Designing a minibinder against a HicA family toxin

The most distinctive residue of this site was a lysine on one of the target's strands, ringed by polar and aromatic side chains from the binder. The target was a HicA family toxin from a type II toxin-antitoxin system of Hymenobacteraceae, and the binder was a helical protein of 91 residues. All the structures and binding effects described here were computed, and none was measured.

The target had this sequence: MSNYRWKSPMTSKEVIKELNRNGWDFVSQKGSHKKYRKNGINCIVADHGNNNIPTGTLNSIKKSVSLAESKGEK

The binder started from this one: MKEDIKVLKEILESLKKAEAKGYYPYLSELYSSEAFIKLMKKLARIAKKGNPIAQKAYEDLQDIKETRNLSLADVIEYVEETIKELEEAAQ

Folding the sequences together gives this model.
């Protein structure tokens, strides 16, 4: 059901596109910070358009996504 | 509210100074820092007065702290936007 096209590097726009494609609900925005929610997990992404997300930040986002998807499988 | 905003701006300047010096080799130092703790306490006090902007900021920063999805620079930008919203609401 979920299908994430992760790569390195990845831009803010590409990450947000993956969240939208995989059923994350947009919750709110403040400045560049967009909050998404799926299966009780919140994920806040700083939307800097076509700029690459630092690798450590991308890994943290991937962990939040993985947690949300594992809860949805139950 | 003007005094609350002044305090928030002072805290923001402390965070900006830390960023300029390249501080926080560990993100846990940011979230346990005096500046971050003062920020959260101040937002909580404003929220208890019924301010929805402060309430949302408090909740969002708790999410940021727990997931570690954002950098110090992103936290600074988030606080700057919160202060702007509080100033606009106070006019």
């Amino acid at each position: 059901m979920s299908n994430y096209r992760w790569k390195s590097p990845m831009t803010s726009k590409e990450v947000i596109k993956e969240l939208n494609r995989n059923g994350w609900d947009f919750v709110s925005q403040k400045g560049s910070h967009k909050k998404y929610r799926k299966n009780g997990i919140n994920c806040i992404v700083a939307d800097h358009g076509n700029n690459n997300i630092p690798t450590g930040t991308l890994n943290s986002i991937k962990k939040s996504v993985s947690l949300a998807e594992s809860k949805g499988e139950k | 509210m003007k005094e609350d905003i002044k305090v928030l701006k002072e805290i923001l300047e402390s965070l900006k100074k830390a960023e300029a010096k390249g501080y926080y080799p560990y993100l846990s130092e940011l979230y346990s820092s005096e500046a971050f703790i003062k920020l959260m306490k101040k937002l909580a006090r404003i929220a208890k007065k019924g301010n929805p902007i402060a309430q949302k900021a408090y909740e969002d920063l708790q999410d940021i702290k727990e997931t570690r999805n954002l950098s110090l620079a992103d936290v600074i930008e988030y606080v700057e936007e919160t202060i702007k919203e509080l100033e606009e609401a106070a006019q």

That lysine was the target's K30. It faced the binder's fifth helix, while the fourth helix lay by the target's K35, N42 and I44, and the loop between them reached H33, A46 and I61. Each step was made on the best design so far, which we will call the baseline.

We began with T to Y at position 67, E to K at position 81 and E to K at position 85. T67, on the fourth helix, only brushed the target's N42, S60 and S64. On the fifth, E81 rested against K30 and G31, and E85 formed a salt bridge with K30. With these substitutions introduced, the predicted affinity fell, and the baseline stayed. The variant could not be placed on the target reliably. Lysines beside K30 may have repelled it, though the bulky tyrosine could also have contributed.

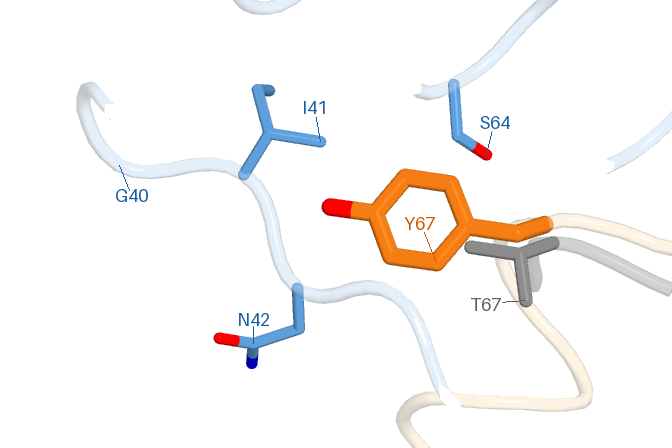
T to Y at position 67, laid onto the starting pose near the target's N42 and S64, with the old side chain gray, the new one orange and target residues blue. Here and below, any dashes link polar atoms that lie close in one sampled model; some don't hold up in repeat predictions, and the text doesn't count them.

Next came Y to R at position 78, on the fifth helix. The tyrosine hydrogen-bonded to the target's K30 and lay against both K30 and H33. With this substitution applied, binding was presumably reduced, and we kept the tyrosine. Again no trustworthy pose emerged. Arginine probably failed to replace the ring's flat packing surface, and it brought a positive charge close to the lysine.

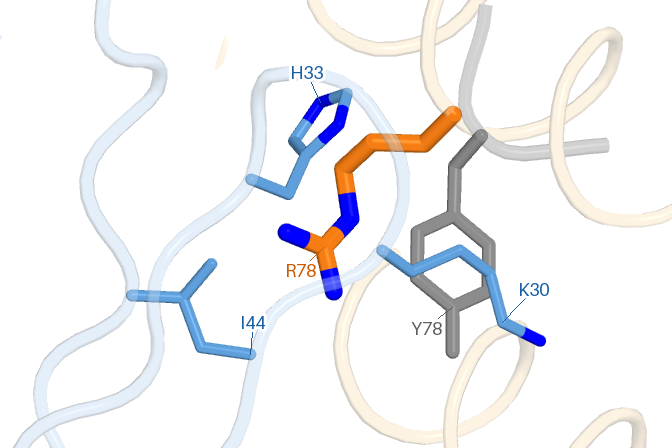
Y to R at position 78, laid onto the starting pose beside the target's K30, H33 and I44.

The third step combined Y to F at position 31 with E to D at position 81. Y31, on the second helix, had no lasting contact with the target, and E81 lay against K30 and G31. When the pair entered the baseline, predicted binding improved greatly, and both were carried forward. F31 remained off the interface, and D81 touched only K30. Elsewhere, the binder's N69 gained hydrogen bonds to S64 and the backbone of S60, and L70 reached V45, while E77 lost its bond to S32. The loop seemed better seated, but we could not tell which substitution was responsible.

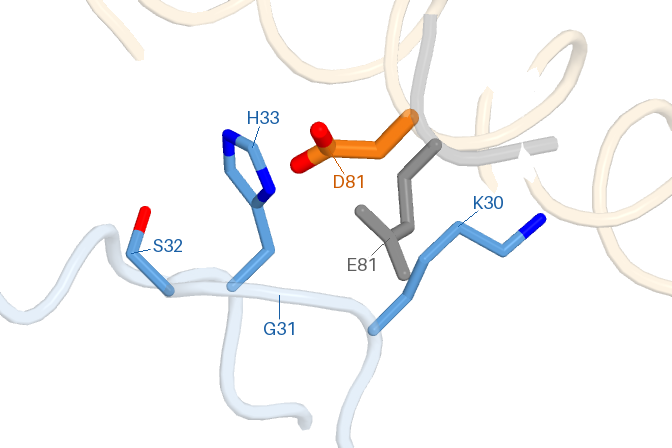
E to D at position 81, with the target's K30, G31, S32 and H33.

Then came K to E at position 56, on the fourth helix, where the lysine hydrogen-bonded to the target's S28. Relative to the baseline, this made a better predicted binder, and it was adopted. E56 formed a salt bridge with K35, while the binder's D63 lost its links to K35 and N42. T67 gained a backbone hydrogen bond to S60, and N69 traded the backbone of S60 for that of I61. The likely reason for the gain was charge, since an acid suits a patch flanked by K30 and K35 better than another lysine does.

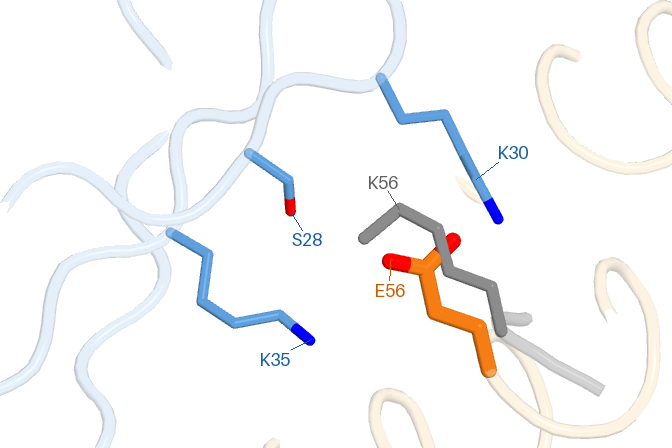
K to E at position 56, with the target's S28, K30 and K35.

The fifth step paired T to K at position 67 with L to Y at position 70. The backbone of T67 bonded to the target's S60, and L70, in the loop, nestled against H33, I44, V45 and A46. With these introduced, the computed affinity dropped sharply, and both were discarded. Y70 kept the leucine's partners and added a hydrogen bond to H33, and K67 bonded to the backbone of N42. However, the binder's N69 lost its hold on I61 and S64. The larger side chains may have displaced the loop, at a cost the new bonds did not repay.

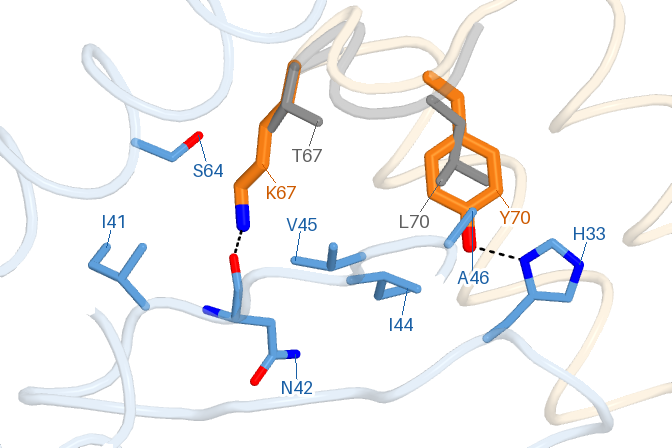
L to Y at position 70 and T to K at position 67, with the target's H33, N42, I44, V45 and A46.

We then tried S to Y at position 71 and T to Q at position 82. S71, in the loop, grazed the target's P54 and T57, and T82, on the fifth helix, hydrogen-bonded to K30. With both applied, binding was presumably much reduced, and the baseline stood. There was no dependable pose to inspect. Tyrosine may have crowded the loop, or glutamine may have been too long to preserve the bond to K30.

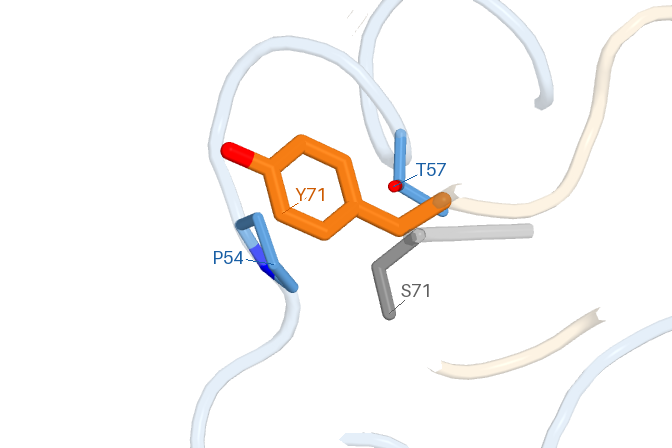
S to Y at position 71, near the target's P54 and T57.

The seventh step was N to T at position 69, also in the loop. The asparagine lay against the target's I61 and hydrogen-bonded to its backbone and to S64. When threonine took its place, predicted binding improved, and this became the baseline. T69 still touched I61 but now bonded to the backbone of I44, while the binder's T67 lost its bond to S60. A short, branched side chain probably fitted well between the target's strand and helix, offering a hydroxyl to one and a nonpolar surface to the other.

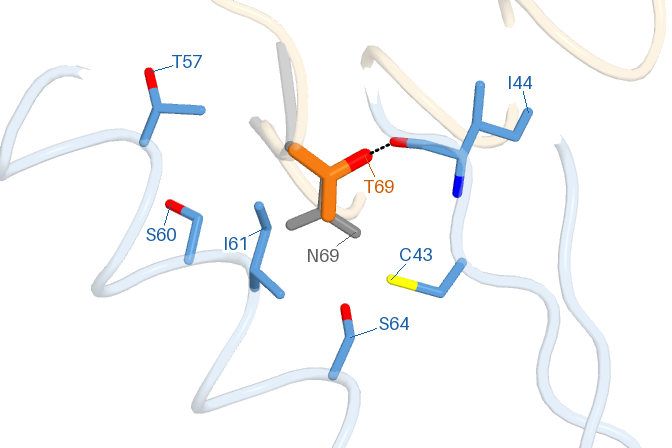
N to T at position 69, with the target's C43, I44, T57, S60, I61 and S64.

Next were E to F at position 56 and E to K at position 85. By now both glutamates formed salt bridges with the target's K30, and E56 also bonded to S28. Relative to the baseline, the pair made a far poorer predicted binder and was dropped. F56 found no stable partner, and K85 merely lay against K30. New contacts from the binder's D63 to N42 and D74 to H48 did not compensate. Losing the salt bridges and setting like charges together was the likely cause, though the share of each substitution was unknown.

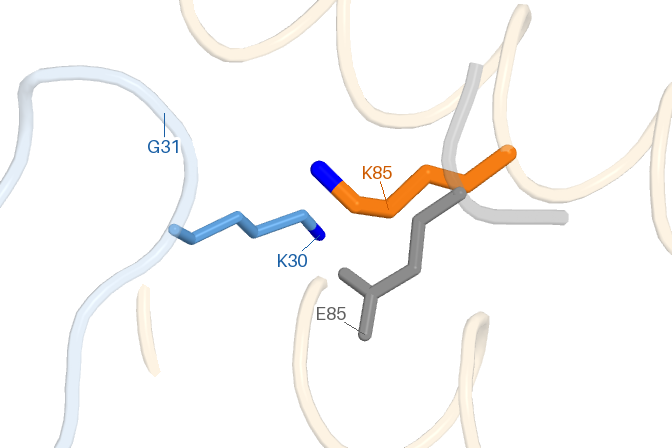
E to K at position 85, with the target's K30 and G31.

The ninth step brought K to R at position 17, on the first helix, and Y to E at position 23, in a loop. Neither old residue engaged the target. With these introduced, the predicted affinity held about steady, and the baseline was retained. The new side chains also stayed clear of the target, and a hydrogen bond from the binder's D63 to N42 brought no evident benefit.

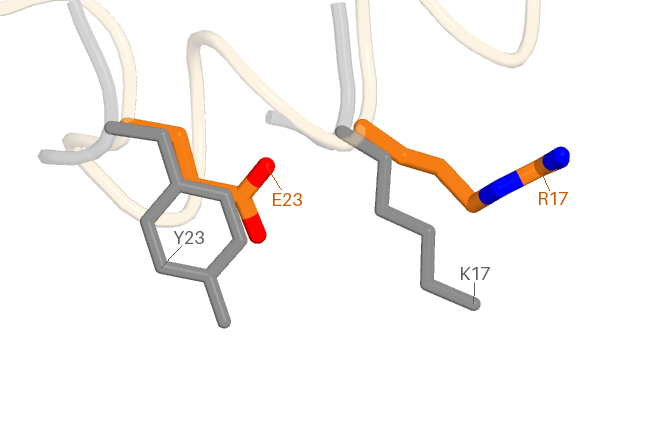
K to R at position 17 and Y to E at position 23, with no target residue near enough to draw.

Then came L to A at position 39 and S to T at position 71. L39, on the third helix, had no regular target contact, and S71 skimmed P54 and T57. With these applied, binding was presumably reduced, so neither was kept. T71 now pressed against P54, and the binder's D63 bonded to N42. These contacts did not explain the decline. Shrinking the leucine may have loosened the binder's own packing.

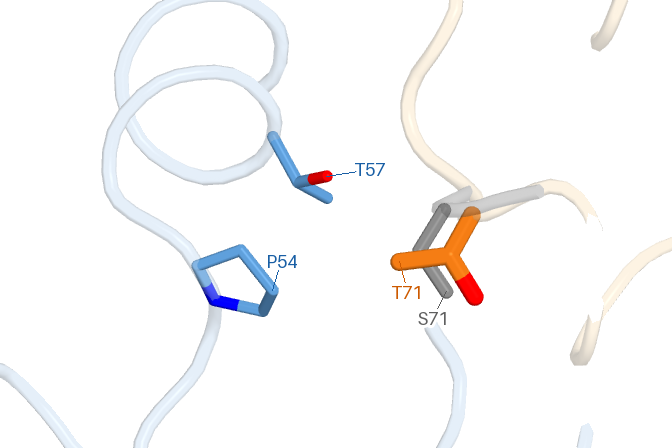
S to T at position 71, beside the target's P54 and T57.

We next tried K to R at position 17 with V to I at position 75, on the fifth helix. Neither old side chain held on to the target. When they were replaced, predicted binding stayed about level, and the baseline remained. The bond from the binder's D63 to N42 reappeared, but both new residues stayed off the interface, where such conservative changes probably mattered little.

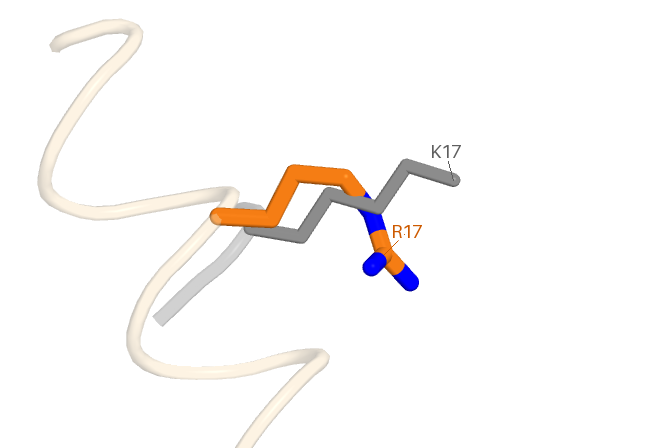
K to R at position 17, with no target residue within drawing distance.

The twelfth step combined L to R at position 70, E to D at position 77 and Y to F at position 78. L70 covered the target's H33, I44, V45 and A46. E77 and Y78 both leaned on H33, and Y78 also touched and hydrogen-bonded to K30. Relative to the baseline, the trio made a much poorer predicted binder and was set aside. No reliable pose was found. Arginine would have put a charge on a largely nonpolar patch, and phenylalanine lacked the hydroxyl for K30, so either could have hurt.

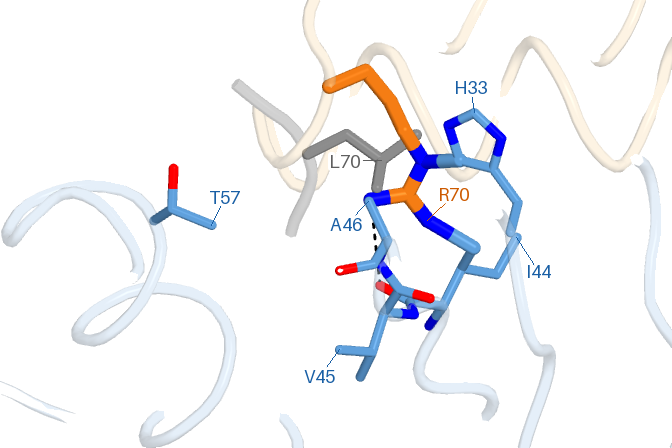
L to R at position 70, with the target's H33, I44, V45, A46 and T57.

After that came I to W at position 53, on the fourth helix, with E to D at position 77. I53 just reached the target's K30, and E77 rested on H33. With these introduced, the computed affinity hardly moved, and we kept the baseline. W53 made no persistent contact, D77 only grazed H33, and the binder's D74 picked up H48. Aspartate thus seemed tolerable at 77, which suggested that the previous loss came mainly from position 70, position 78 or both.

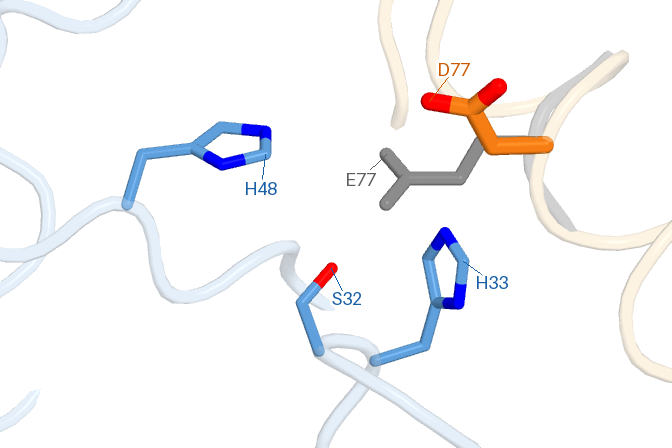
E to D at position 77, with the target's S32, H33 and H48.

The fourteenth step was Y to E at position 23 alone, a loop site out of contact with the target. With it applied, binding was presumably maintained, and the baseline did not change. The glutamate found no partner either, suggesting that extra negative charge did little so far from the target's lysines.

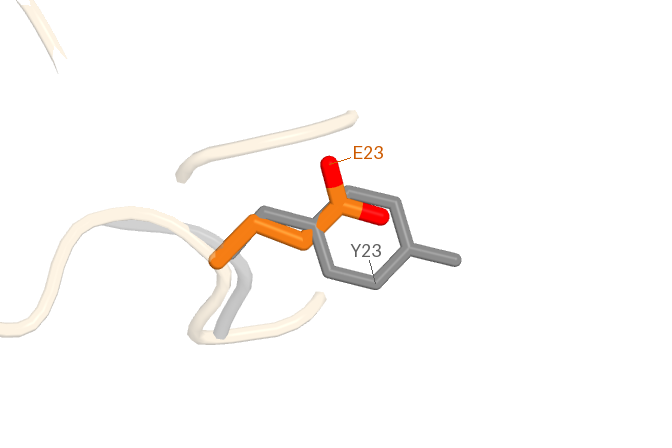
Y to E at position 23, with no target residue close enough to show.

Then we tried E to A at position 19, K to L at position 42 and D to L at position 63. The binder's E19 and K42, on the first and third helices, lay off the interface, while D63, on the fourth, lightly touched the target's N42 and I44. When these entered the baseline, predicted binding improved, and all three were carried forward. L63 packed against N42 and I44, and the binder's T69 gained contact with C43. Covering I44 with a nonpolar side chain was a plausible reason, although A19 and L42, still away from the target, may have helped through the fold.

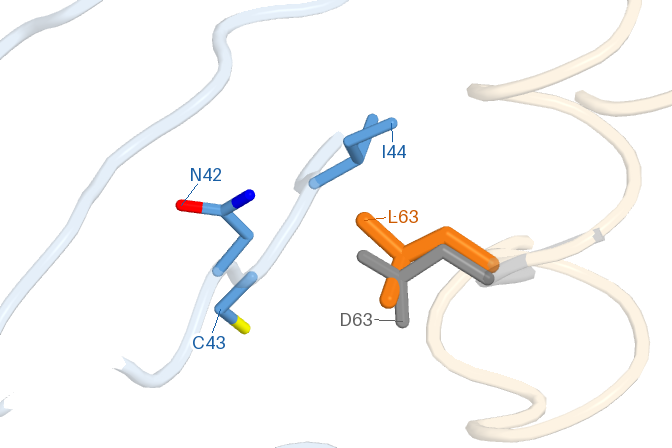
D to L at position 63, with the target's N42, C43 and I44.

Next was S to L at position 71, where the serine still made glancing contact with the target's P54 and T57. Relative to the baseline, this made a poorer predicted binder, and serine stayed. L71 leaned on P54, but the binder's T69 lost C43. The added bulk may have nudged the loop out of place.

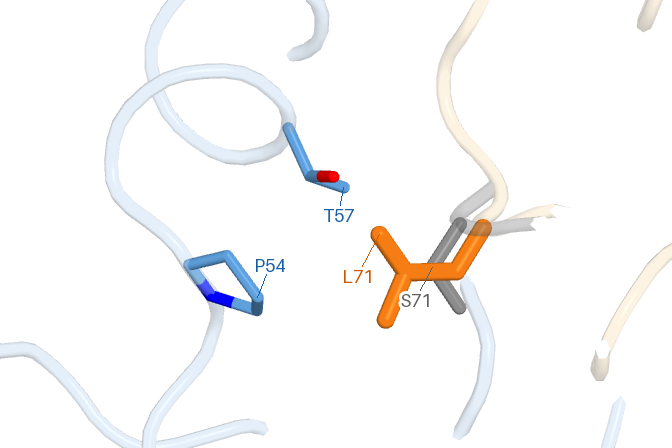
S to L at position 71, next to the target's P54 and T57.

The seventeenth step was Q to R at position 55, a fourth-helix residue with no settled target contact. With it introduced, the predicted affinity was essentially unchanged, and the baseline stood. Arginine made no contact either, so its charge probably pointed away from the site.

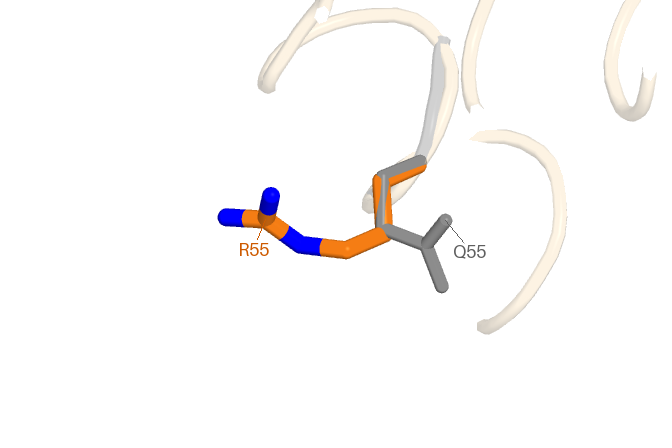
Q to R at position 55, with no target residue near enough to appear.

Then came E to N at position 29, I to M at position 46 and S to T at position 71. The binder's E29 and I46, on the second and third helices, did not engage the target, and S71 brushed P54 and T57. With these applied, binding was presumably maintained, and none was adopted. T71 met P54 and the binder's T69 lost C43, as with leucine, while N29 and M46 stayed clear. Threonine therefore seemed tolerable in this company, which hinted that the alanine at 39 had contributed to the decline in the tenth step.

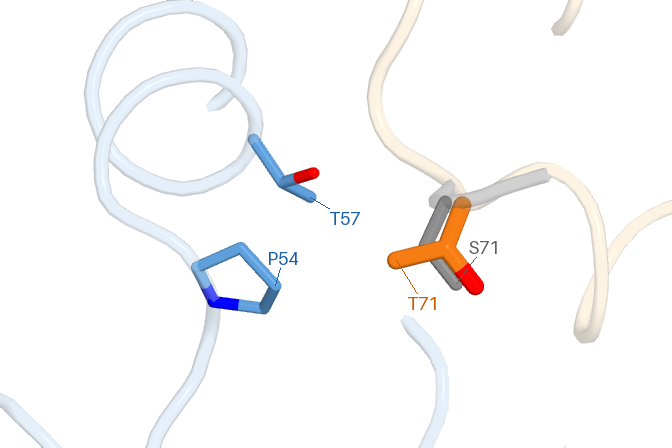
S to T at position 71, shown with the target's P54 and T57.

The best design overall came from the fifteenth step. It carried A19, F31, L42, E56, L63, T69 and D81, had a confidently modelled interface, and was predicted to bind far better than the start.

Its sequence was: MKEDIKVLKEILESLKKAAAKGYYPYLSELFSSEAFIKLMKLLARIAKKGNPIAQEAYEDLQLIKETRTLSLADVIEYVEDTIKELEEAAQ

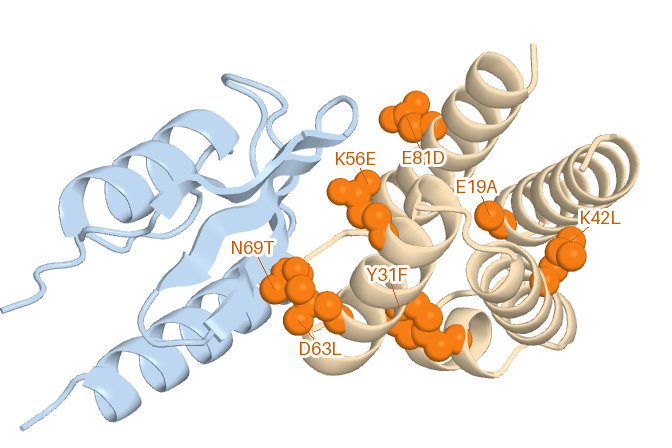
The whole final complex, with the target pale blue, the binder pale orange and the side chains that differ from the start as orange spheres.

So what did this target want? Around its lysines, the predictions favored acids: the binder's E56 and E85 paired with K30, D81 lay beside it, and D60 paired with K35. They favored tyrosine at 78, spanning K30 and H33, with T82 adding a hydrogen bond to K30 and D74 holding H33, A46 and H48. Over the target's strand from N42 to A46, they favored aliphatic side chains at 63, 64 and 70, and a compact threonine at 69 that bonded to the backbone of I44 and touched I61.

The predictions argued against positive charge facing K30 and against anything larger than serine or threonine at 71. Tyrosine or arginine at 70, and tyrosine or lysine at 67, appeared only in combinations that fared worse, so they were suspect without being individually to blame. Several of the poorer variants gained contacts, and what the predictions favored was matching charge while keeping the loop closely seated.